# Minibinder substitutions against a PepSY domain-containing protein

Target, a PepSY domain-containing protein from a Clostridiales bacterium: MKTILNKYEALKAALEELGLDAETSRVLSLEYRGAYCEVVISTEWLNYDCYIDRVTGELAGIDTMPQEDPEAFEGDLCAELLREEEKAA

Starting binder: MSPSNRRIARMLLPLLPIIAELIRENPELSEEEMKEKIKELTESKVKEYGLEVESVSKKGGYTINLSDGITMWVNANGPFSFSIPIRQ

Predicted structure:
Amino acid sequence: MKTILNKYEALKAALEELGLDAETSRVLSLEYRGAYCEVVISTEWLNYDCYIDRVTGELAGIDTMPQEDPEAFEGDLCAELLREEEKAA
Amino acid sequence: MSPSNRRIARMLLPLLPIIAELIRENPELSEEEMKEKIKELTESKVKEYGLEVESVSKKGGYTINLSDGITMWVNANGPFSFSIPIRQ
């Protein structure tokens, strides 16, 4: 029986699907969109607006946008957010 | 059988800077010559993934439209991006 991913599991899936390093990537947004979780990840070069299938954990679609200000990009560090979620579990 | 979006995205990410470098290395080429070089390079990489280059156009940067609605946008000295649409 497959478990429906929560948004933190979808974040992990997005990083894995794209080969992004949690220690250098920041999350801007995690939003449930029906059967998908929209995961917006910021890096030095690109922002990734990706849709993760909550049943399969697969990348269903993605739009990337250039990082406009790589020295001032914001968001929680993915590694720190995921560590905090593991502690709360 | 179509490759997963995971494999396509992981292939496209390193391809973008390679195309940017091709543009930088050939500044003397006409727009039409550059489009043809971009098409040849891109086709050589994407055909292993069952994709084709449908068009290359230039409006500022180069826009590369692949089959299945996948697109890339590449500038010689800077920003690049790609998209893979959600399929129905």
């Amino acid at each position: 029986m497959k478990t429906i991913l929560n948004k933190y599991e979808a974040l992990k899936a997005a990083l894995e699907e794209l080969g992004l390093d949690a220690e250098t990537s920041r999350v801007l947004s995690l939003e449930y969109r029906g059967a998908y979780c929209e995961v917006v990840i910021s890096t030095e070069w690109l922002n990734y607006d990706c849709y993760i299938d909550r049943v399969t954990g697969e990348l269903a679609g993605i739009d990337t946008m250039p990082q406009e200000d790589p020295e001032a990009f914001e968001g929680d560090l993915c590694a720190e957010l995921l560590r905090e979620e593991e502690k709360a579990a | 059988m179509s490759p997963s979006n995971r494999r396509i995205a992981r292939m496209l990410l390193p391809l973008l800077p390679i195309i940017a470098e091709l543009i930088r290395e050939n500044p003397e080429l006409s727009e039409e010559e550059m489009k043809e070089k971009i098409k040849e390079l891109t086709e050589s990489k994407v055909k292993e993934y069952g994709l084709e280059v449908e068009s290359v156009s230039k409006k500022g940067g180069y826009t590369i439209n692949l089959s299945d609605g996948i697109t890339m946008w590449v500038n010689a000295n800077g920003p690049f991006s790609f998209s893979i649409p959600i399929r129905q």

All structures and outcomes here were computed rather than measured, and real binding may differ.

## The first helix

The starting binder was the first template, meaning the best design so far. The first variant combined Ala9Gly, Arg10Thr and Leu13Pro. Ala9 had grazed target Leu18 and Leu59, Arg10 had hydrogen-bonded to the backbone of target Glu16 and Glu17, and Leu13 had rested against target Tyr48. The substitutions seemed to hurt predicted binding badly. All three new residues made only glancing contacts. Glycine and proline may also have destabilized the helix.

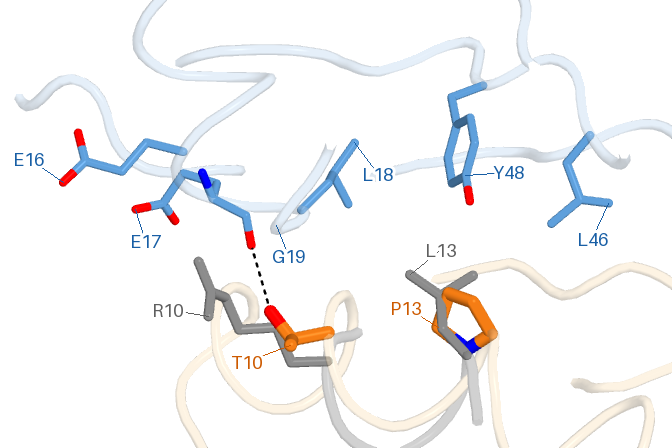
Arg10Thr and Leu13Pro near target Glu16, Glu17 and Tyr48, with old side chains gray, new ones orange and target residues blue. Throughout, dashed lines are the polar contacts of just the one model drawn; the text follows the consensus of the predictions, so the two can differ.

Arg6Leu and Arg10Lys replaced both arginines facing target Glu16 and Glu17, where Arg6 had formed salt bridges and Arg10 had bonded to the backbone. This binder was a far weaker predicted hit than the template. Both sets of bonds disappeared, as did Leu13's packing, although binder Ser83 gained a hydrogen bond to target Asp63. Lysine probably could not reproduce arginine's broad array of hydrogen-bond donors.

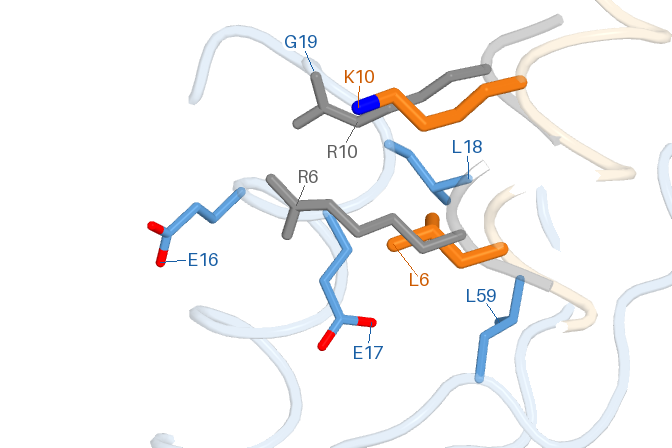
Arg6Leu and Arg10Lys beside target Glu16 and Glu17.

## The pairing strand and the helix beside it

Phe80Asn, Ile84Leu and Ile86Leu altered the binder's fourth strand and the following loop. On the target, Phe80 had brushed Leu46 and Pro66, Ile84 had paired backbones with Ile62, and Ile86 had leaned on Tyr36 and Tyr51. With these substitutions in place, modelled engagement was far worse. Leu84 kept the pairing, Asn80 stayed peripheral, and Leu86 traded target Tyr36 for Ala60. New hydrogen bonds appeared nearby, so the contacts did not readily explain the size of the drop.

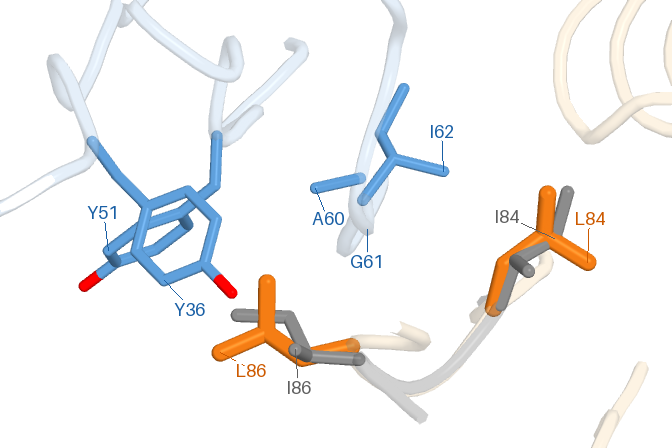
Ile86Leu and Ile84Leu with target Tyr36, Tyr51 and Ile62.

Arg10Lys, Ser81Ala and Ile84Leu changed residues that had met the target at the Glu16–Glu17 backbone, Thr64 and Ile62, respectively. In this binder, they sharply reduced predicted binding. The complex could not be modelled reliably, leaving no contacts to interpret, however conservative the substitutions looked.

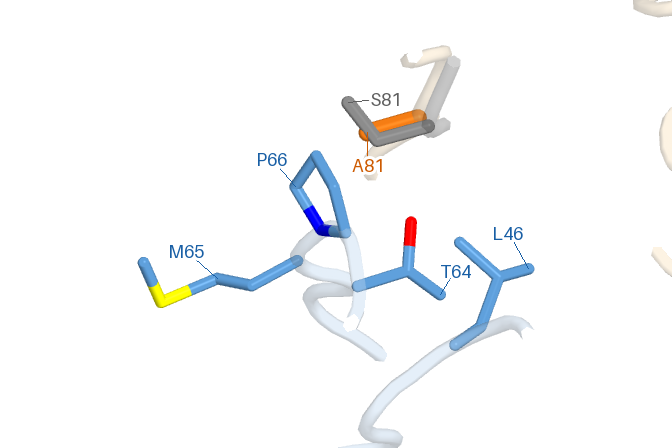
Ser81Ala near target Leu46, Thr64 and Pro66.

Arg6Lys, Phe82Leu and Ile86His came next. Arg6 had bridged to the target's glutamates and Ile86 had touched its tyrosines, while Phe82 had lain against target Ile62 and Thr64, pairing backbones with the latter. The set was a heavy loser for predicted binding. No trustworthy placement emerged, though reduced hydrophobic contact was a plausible contributor.

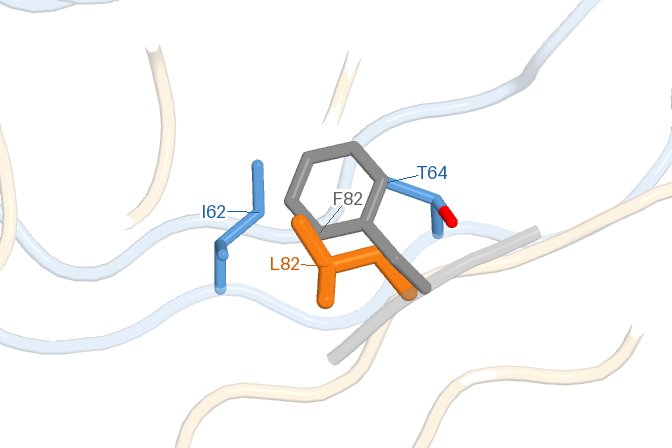
Phe82Leu beside target Ile62 and Thr64.

Phe80Trp and Phe82Val replaced one phenylalanine at the fringe of the interface and another seated on target Ile62 and Thr64. As a result, predicted affinity decreased greatly. Trp80 remained marginal, and Val82 kept the backbone hydrogen bonds but lost the packing. This suggested that strand pairing needed support from a side chain with more reach than valine.

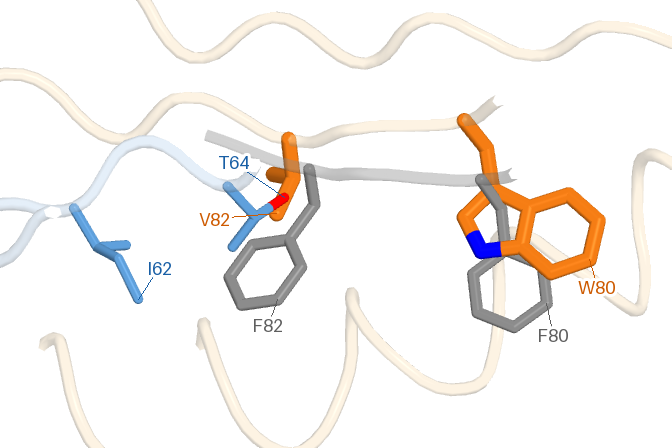
Phe82Val and Phe80Trp with target Ile62 and Thr64.

Asn5Phe, Ala9Ile and Ser83Arg were tried together. On the target, Asn5 had hydrogen-bonded to the backbone of Leu59 and Ala60, Ala9 had skimmed Leu18 and Leu59, and Ser83 had contacted Asp63. The combination appeared to damage computed binding severely. Phe5 and Ile9 added packing, and Arg83 formed a salt bridge with target Asp63. These gains apparently could not offset losing Asn5's hydrogen bonds, Arg10's bond to target Glu17 and Leu13's contact with target Tyr48.

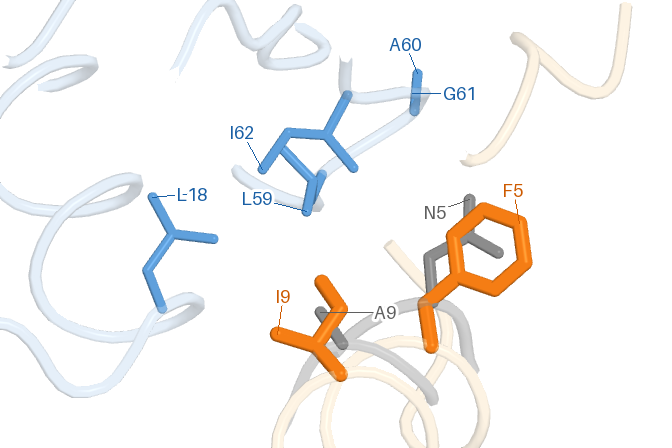
Asn5Phe and Ala9Ile near target Leu18, Leu59 and Ala60.

## The strand's ends and the helix face

Pro3Ala and Pro79Lys removed two prolines. Pro3 had made no lasting target contact, while Pro79 had sat against target Pro66. This binder was a stronger predicted hit and became the template, carrying both substitutions forward. Lys79 kept the Pro66 contact, hydrogen-bonded to the backbone of target Gln67 and formed a salt bridge with target Glu68. Binder Phe80 also settled onto target Leu46, while Ser81 eased off target Thor64. A long, positive side chain probably suited this acidic stretch, although its effect was not separated from that of Pro3Ala.

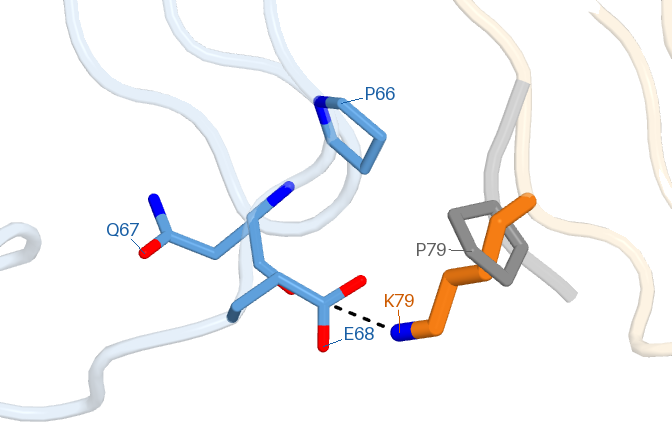
Pro79Lys with target Pro66, Gln67 and Glu68.

Leu13Tyr, Ser81Leu and Ser83Lys enlarged three side chains. Leu13 had met target Tyr48, Ser81 had lightly touched target Leu46 and Thr64 through Pro66, and Ser83 had met target Asp63. With these in place, the target was predicted to be engaged far worse. The binder's position was uncertain, so crowding was only a possible explanation.

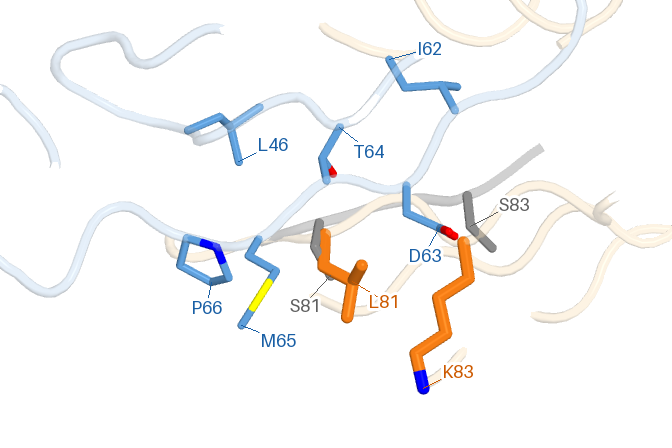
Ser81Leu and Ser83Lys, laid onto the template's pose, near target Leu46, Asp63 and Thr64.

Asn5Tyr, Arg24Lys and Ile86Pro followed. Asn5 had bonded to the target backbone, Arg24 had lacked a steady partner, and Ile86 had rested on target Tyr36 and Tyr51. The substitutions reduced expected binding. Tyr5 lay along target Leu59 through Gly61 without the hydrogen bonds, and Pro86 no longer reached the tyrosines. Either loss could have been responsible.

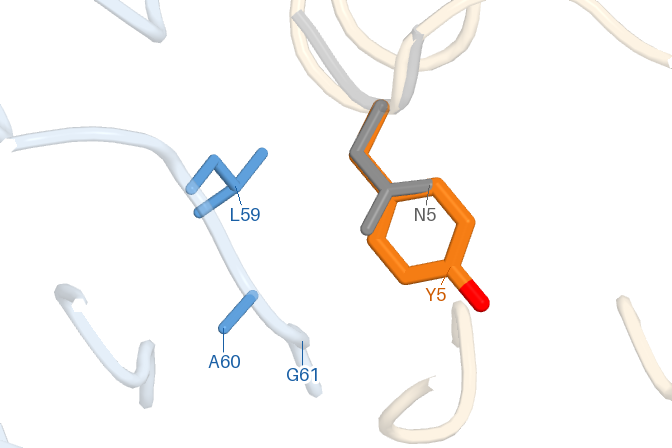
Asn5Tyr beside target Leu59, Ala60 and Gly61.

Arg6Met, Ser83Asn and Pro85Ala replaced the binder's salt-bridging arginine, its contact with target Asp63, and a proline that had grazed target Ala60 and Gly61. The predictions made this variant a loser by a wide margin. No dependable binding arrangement was found, and the cause remained unclear.

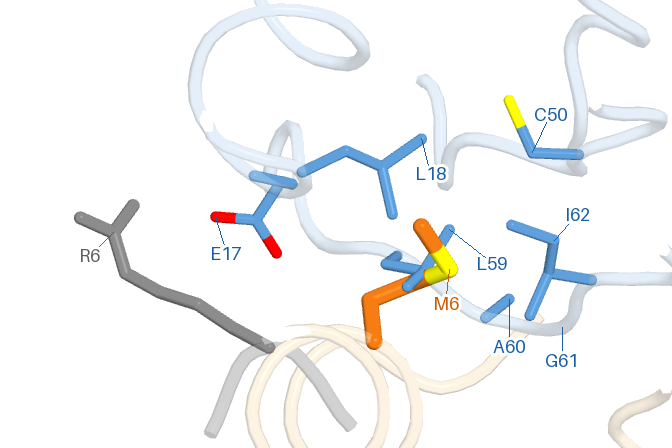
Arg6Met, laid onto the template's pose, near target Glu17, Leu18 and Leu59.

Leu13Thr, Lys79Glu and Ile86Leu changed the residues that had contacted target Tyr48, Pro66 through Glu68, and the Tyr36–Tyr51 pair, respectively. Predicted affinity decreased as a result. Leu86 kept both tyrosines this time, but Thr13 scarcely reached Tyr48, and Glu79 retained only the Pro66 contact. Lost hydrophobic packing and a negative charge near target Glu68 were the likelier causes.

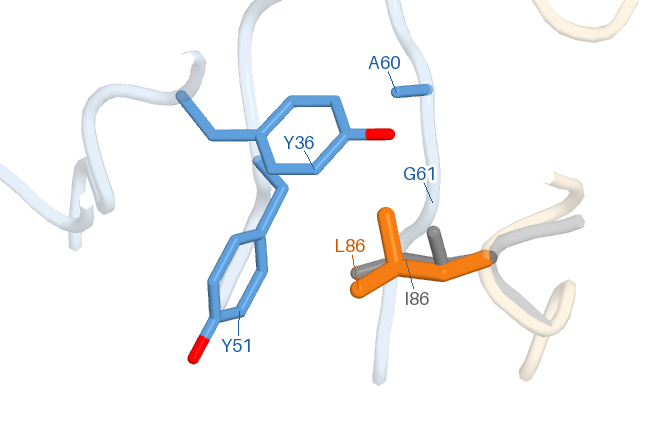
Ile86Leu with target Tyr36, Tyr51 and Ala60.

Ala9Leu, Phe82Trp and Ile86Val resized three nonpolar residues. On the target, Ala9 had brushed Leu18 and Leu59, Phe82 had covered Ile62 and Thor64, and Ile86 had met the tyrosine pair. The set seemed very harmful to modelled binding. The binder could not be placed with confidence. Leu9 or Trp82 may have been too bulky, but no contacts were available to confirm it.

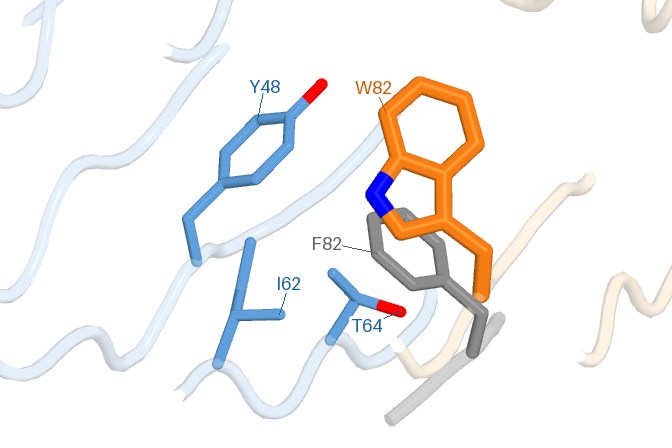
Phe82Trp near target Tyr48, Ile62 and Thor64.

Ala20Leu and Ile86Pro paired a position without steady target contact with the one against target Tyr36 and Tyr51. This binder was a weaker predicted hit than the template. Pro86 touched target Gly61 instead, and Lys79 lost its bond to target Gln67. Proline again seemed too compact to reach the aromatic rings.

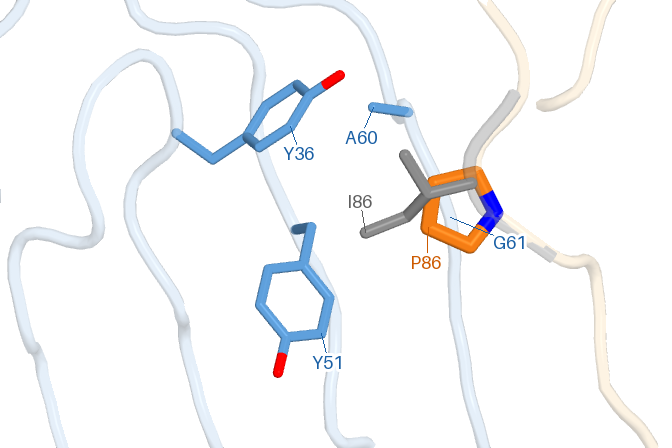
Ile86Pro with target Tyr36, Tyr51 and Gly61.

## The amino-terminal region and the middle of the strand

Asn5Met and Arg6Lys replaced the residues bonded to the target's Leu59–Ala60 backbone and to its Glu16 and Glu17. With both in place, computed engagement was far worse. Met5 and Lys6 still lay against the target, but the hydrogen bonds and salt bridges were gone. Like phenylalanine and tyrosine before it, methionine probably could not stand in for asparagine's amide.

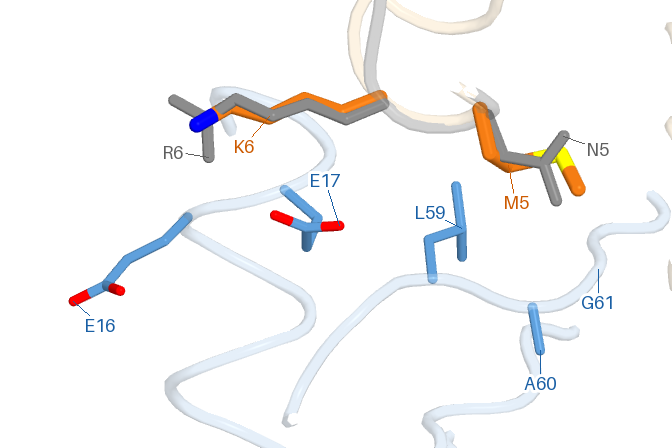
Asn5Met and Arg6Lys near target Glu16, Glu17, Leu59 and Ala60.

Met1Ser, Ser2Arg and Pro14Arg changed three residues that had made no persistent contact with the target. In this binder, they boosted predicted binding, and all three passed into the new template. The new residues made no steady contact either, though binder Ile86 gained packing against target Ala60. The contacts explained little. Removing a helix proline or adding positive charge toward an acidic target may have helped.

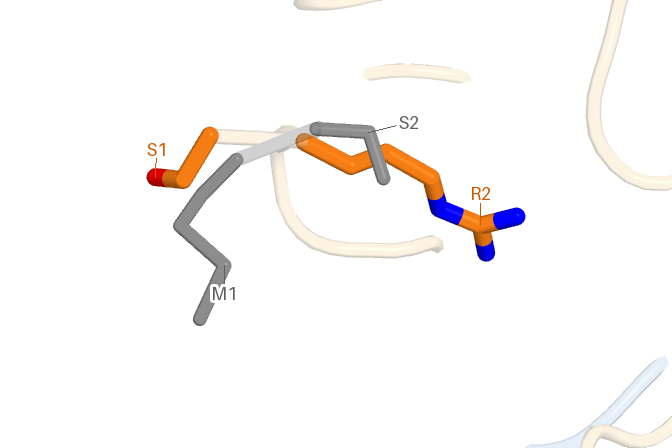
Met1Ser and Ser2Arg, with no target residue close enough to be drawn.

Trp73Tyr and Ser81Met altered two residues that both rested on target Pro66 in this template. The pair was roughly neutral for predicted binding and was not kept. Tyr73 lost contact, while Met81 stretched along target Thor64, Met65 and Pro66, and Ser83 gained a hydrogen bond to target Asp63. The gains and the loss may have cancelled out.

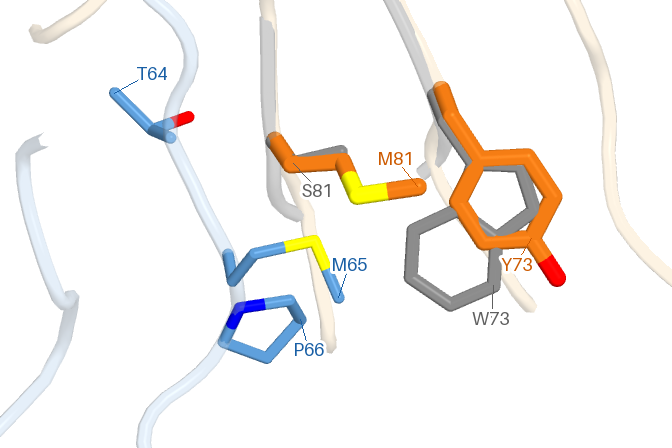
Ser81Met and Trp73Tyr with target Thor64, Met65 and Pro66.

Arg6Gly, Phe80Leu and Ser83Met replaced the partners of target Glu16 and Glu17, Leu46, and Asp63, respectively. Predicted affinity roughly held, and the template was unchanged. Gly6 lost the salt bridges, and hydrogen bonds to target Glu16 and Gln67 also went. However, Leu80 and Leu13 met target Trp45, Arg10 lay against target Glu17 and Leu18, and Met83 kept the Asp63 contact. The new packing may have compensated, suggesting that Arg6 was dispensable in this setting.

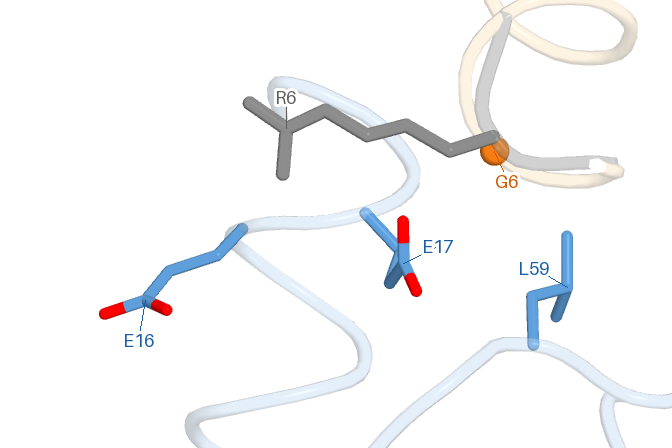
Arg6Gly near target Glu16, Glu17 and Leu59.

## The whole interface

The best design carried Met1Ser, Ser2Arg, Pro3Ala, Pro14Arg and Pro79Lys. It was predicted to bind far better than the starting binder, with a confidently modelled interface.

Final binder: SRASNRRIARMLLRLLPIIAELIRENPELSEEEMKEKIKELTESKVKEYGLEVESVSKKGGYTINLSDGITMWVNANGKFSFSIPIRQ

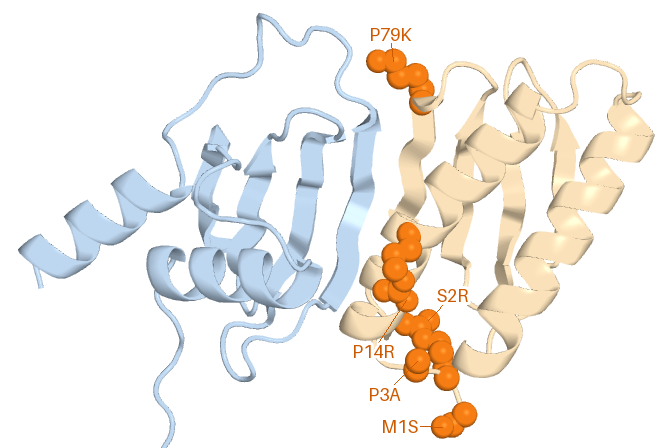
The final complex, with the target pale blue, the binder pale orange and side chains that differ from the start as orange spheres.

Every variant combined substitutions, so preferences at single positions remained inferences. The predictions favored a binder strand pairing with target Thor64 and Ile62 through Phe82 and Ile84. Hydrophobic side chains flanked it, with Phe80 on target Leu46 and Ile86 on target Tyr36 and Tyr51. Lysine suited binder position 79, near target Pro66 and Gln67, although its salt bridge to Glu68 was not seen in the final model.

On the binder's helix, the predictions favored Asn5 and Arg10 as hydrogen-bond donors to the target backbone, and Leu13 against target Tyr48. Arg6 complemented the target's glutamates, but it and positions 73, 80, 81 and 83 tolerated change in certain combinations. The predictions disfavored variants that traded Asn5's hydrogen bonds for bulk, shortened Arg10, resized Phe82, made position 79 acidic, or put proline at 13 or 86.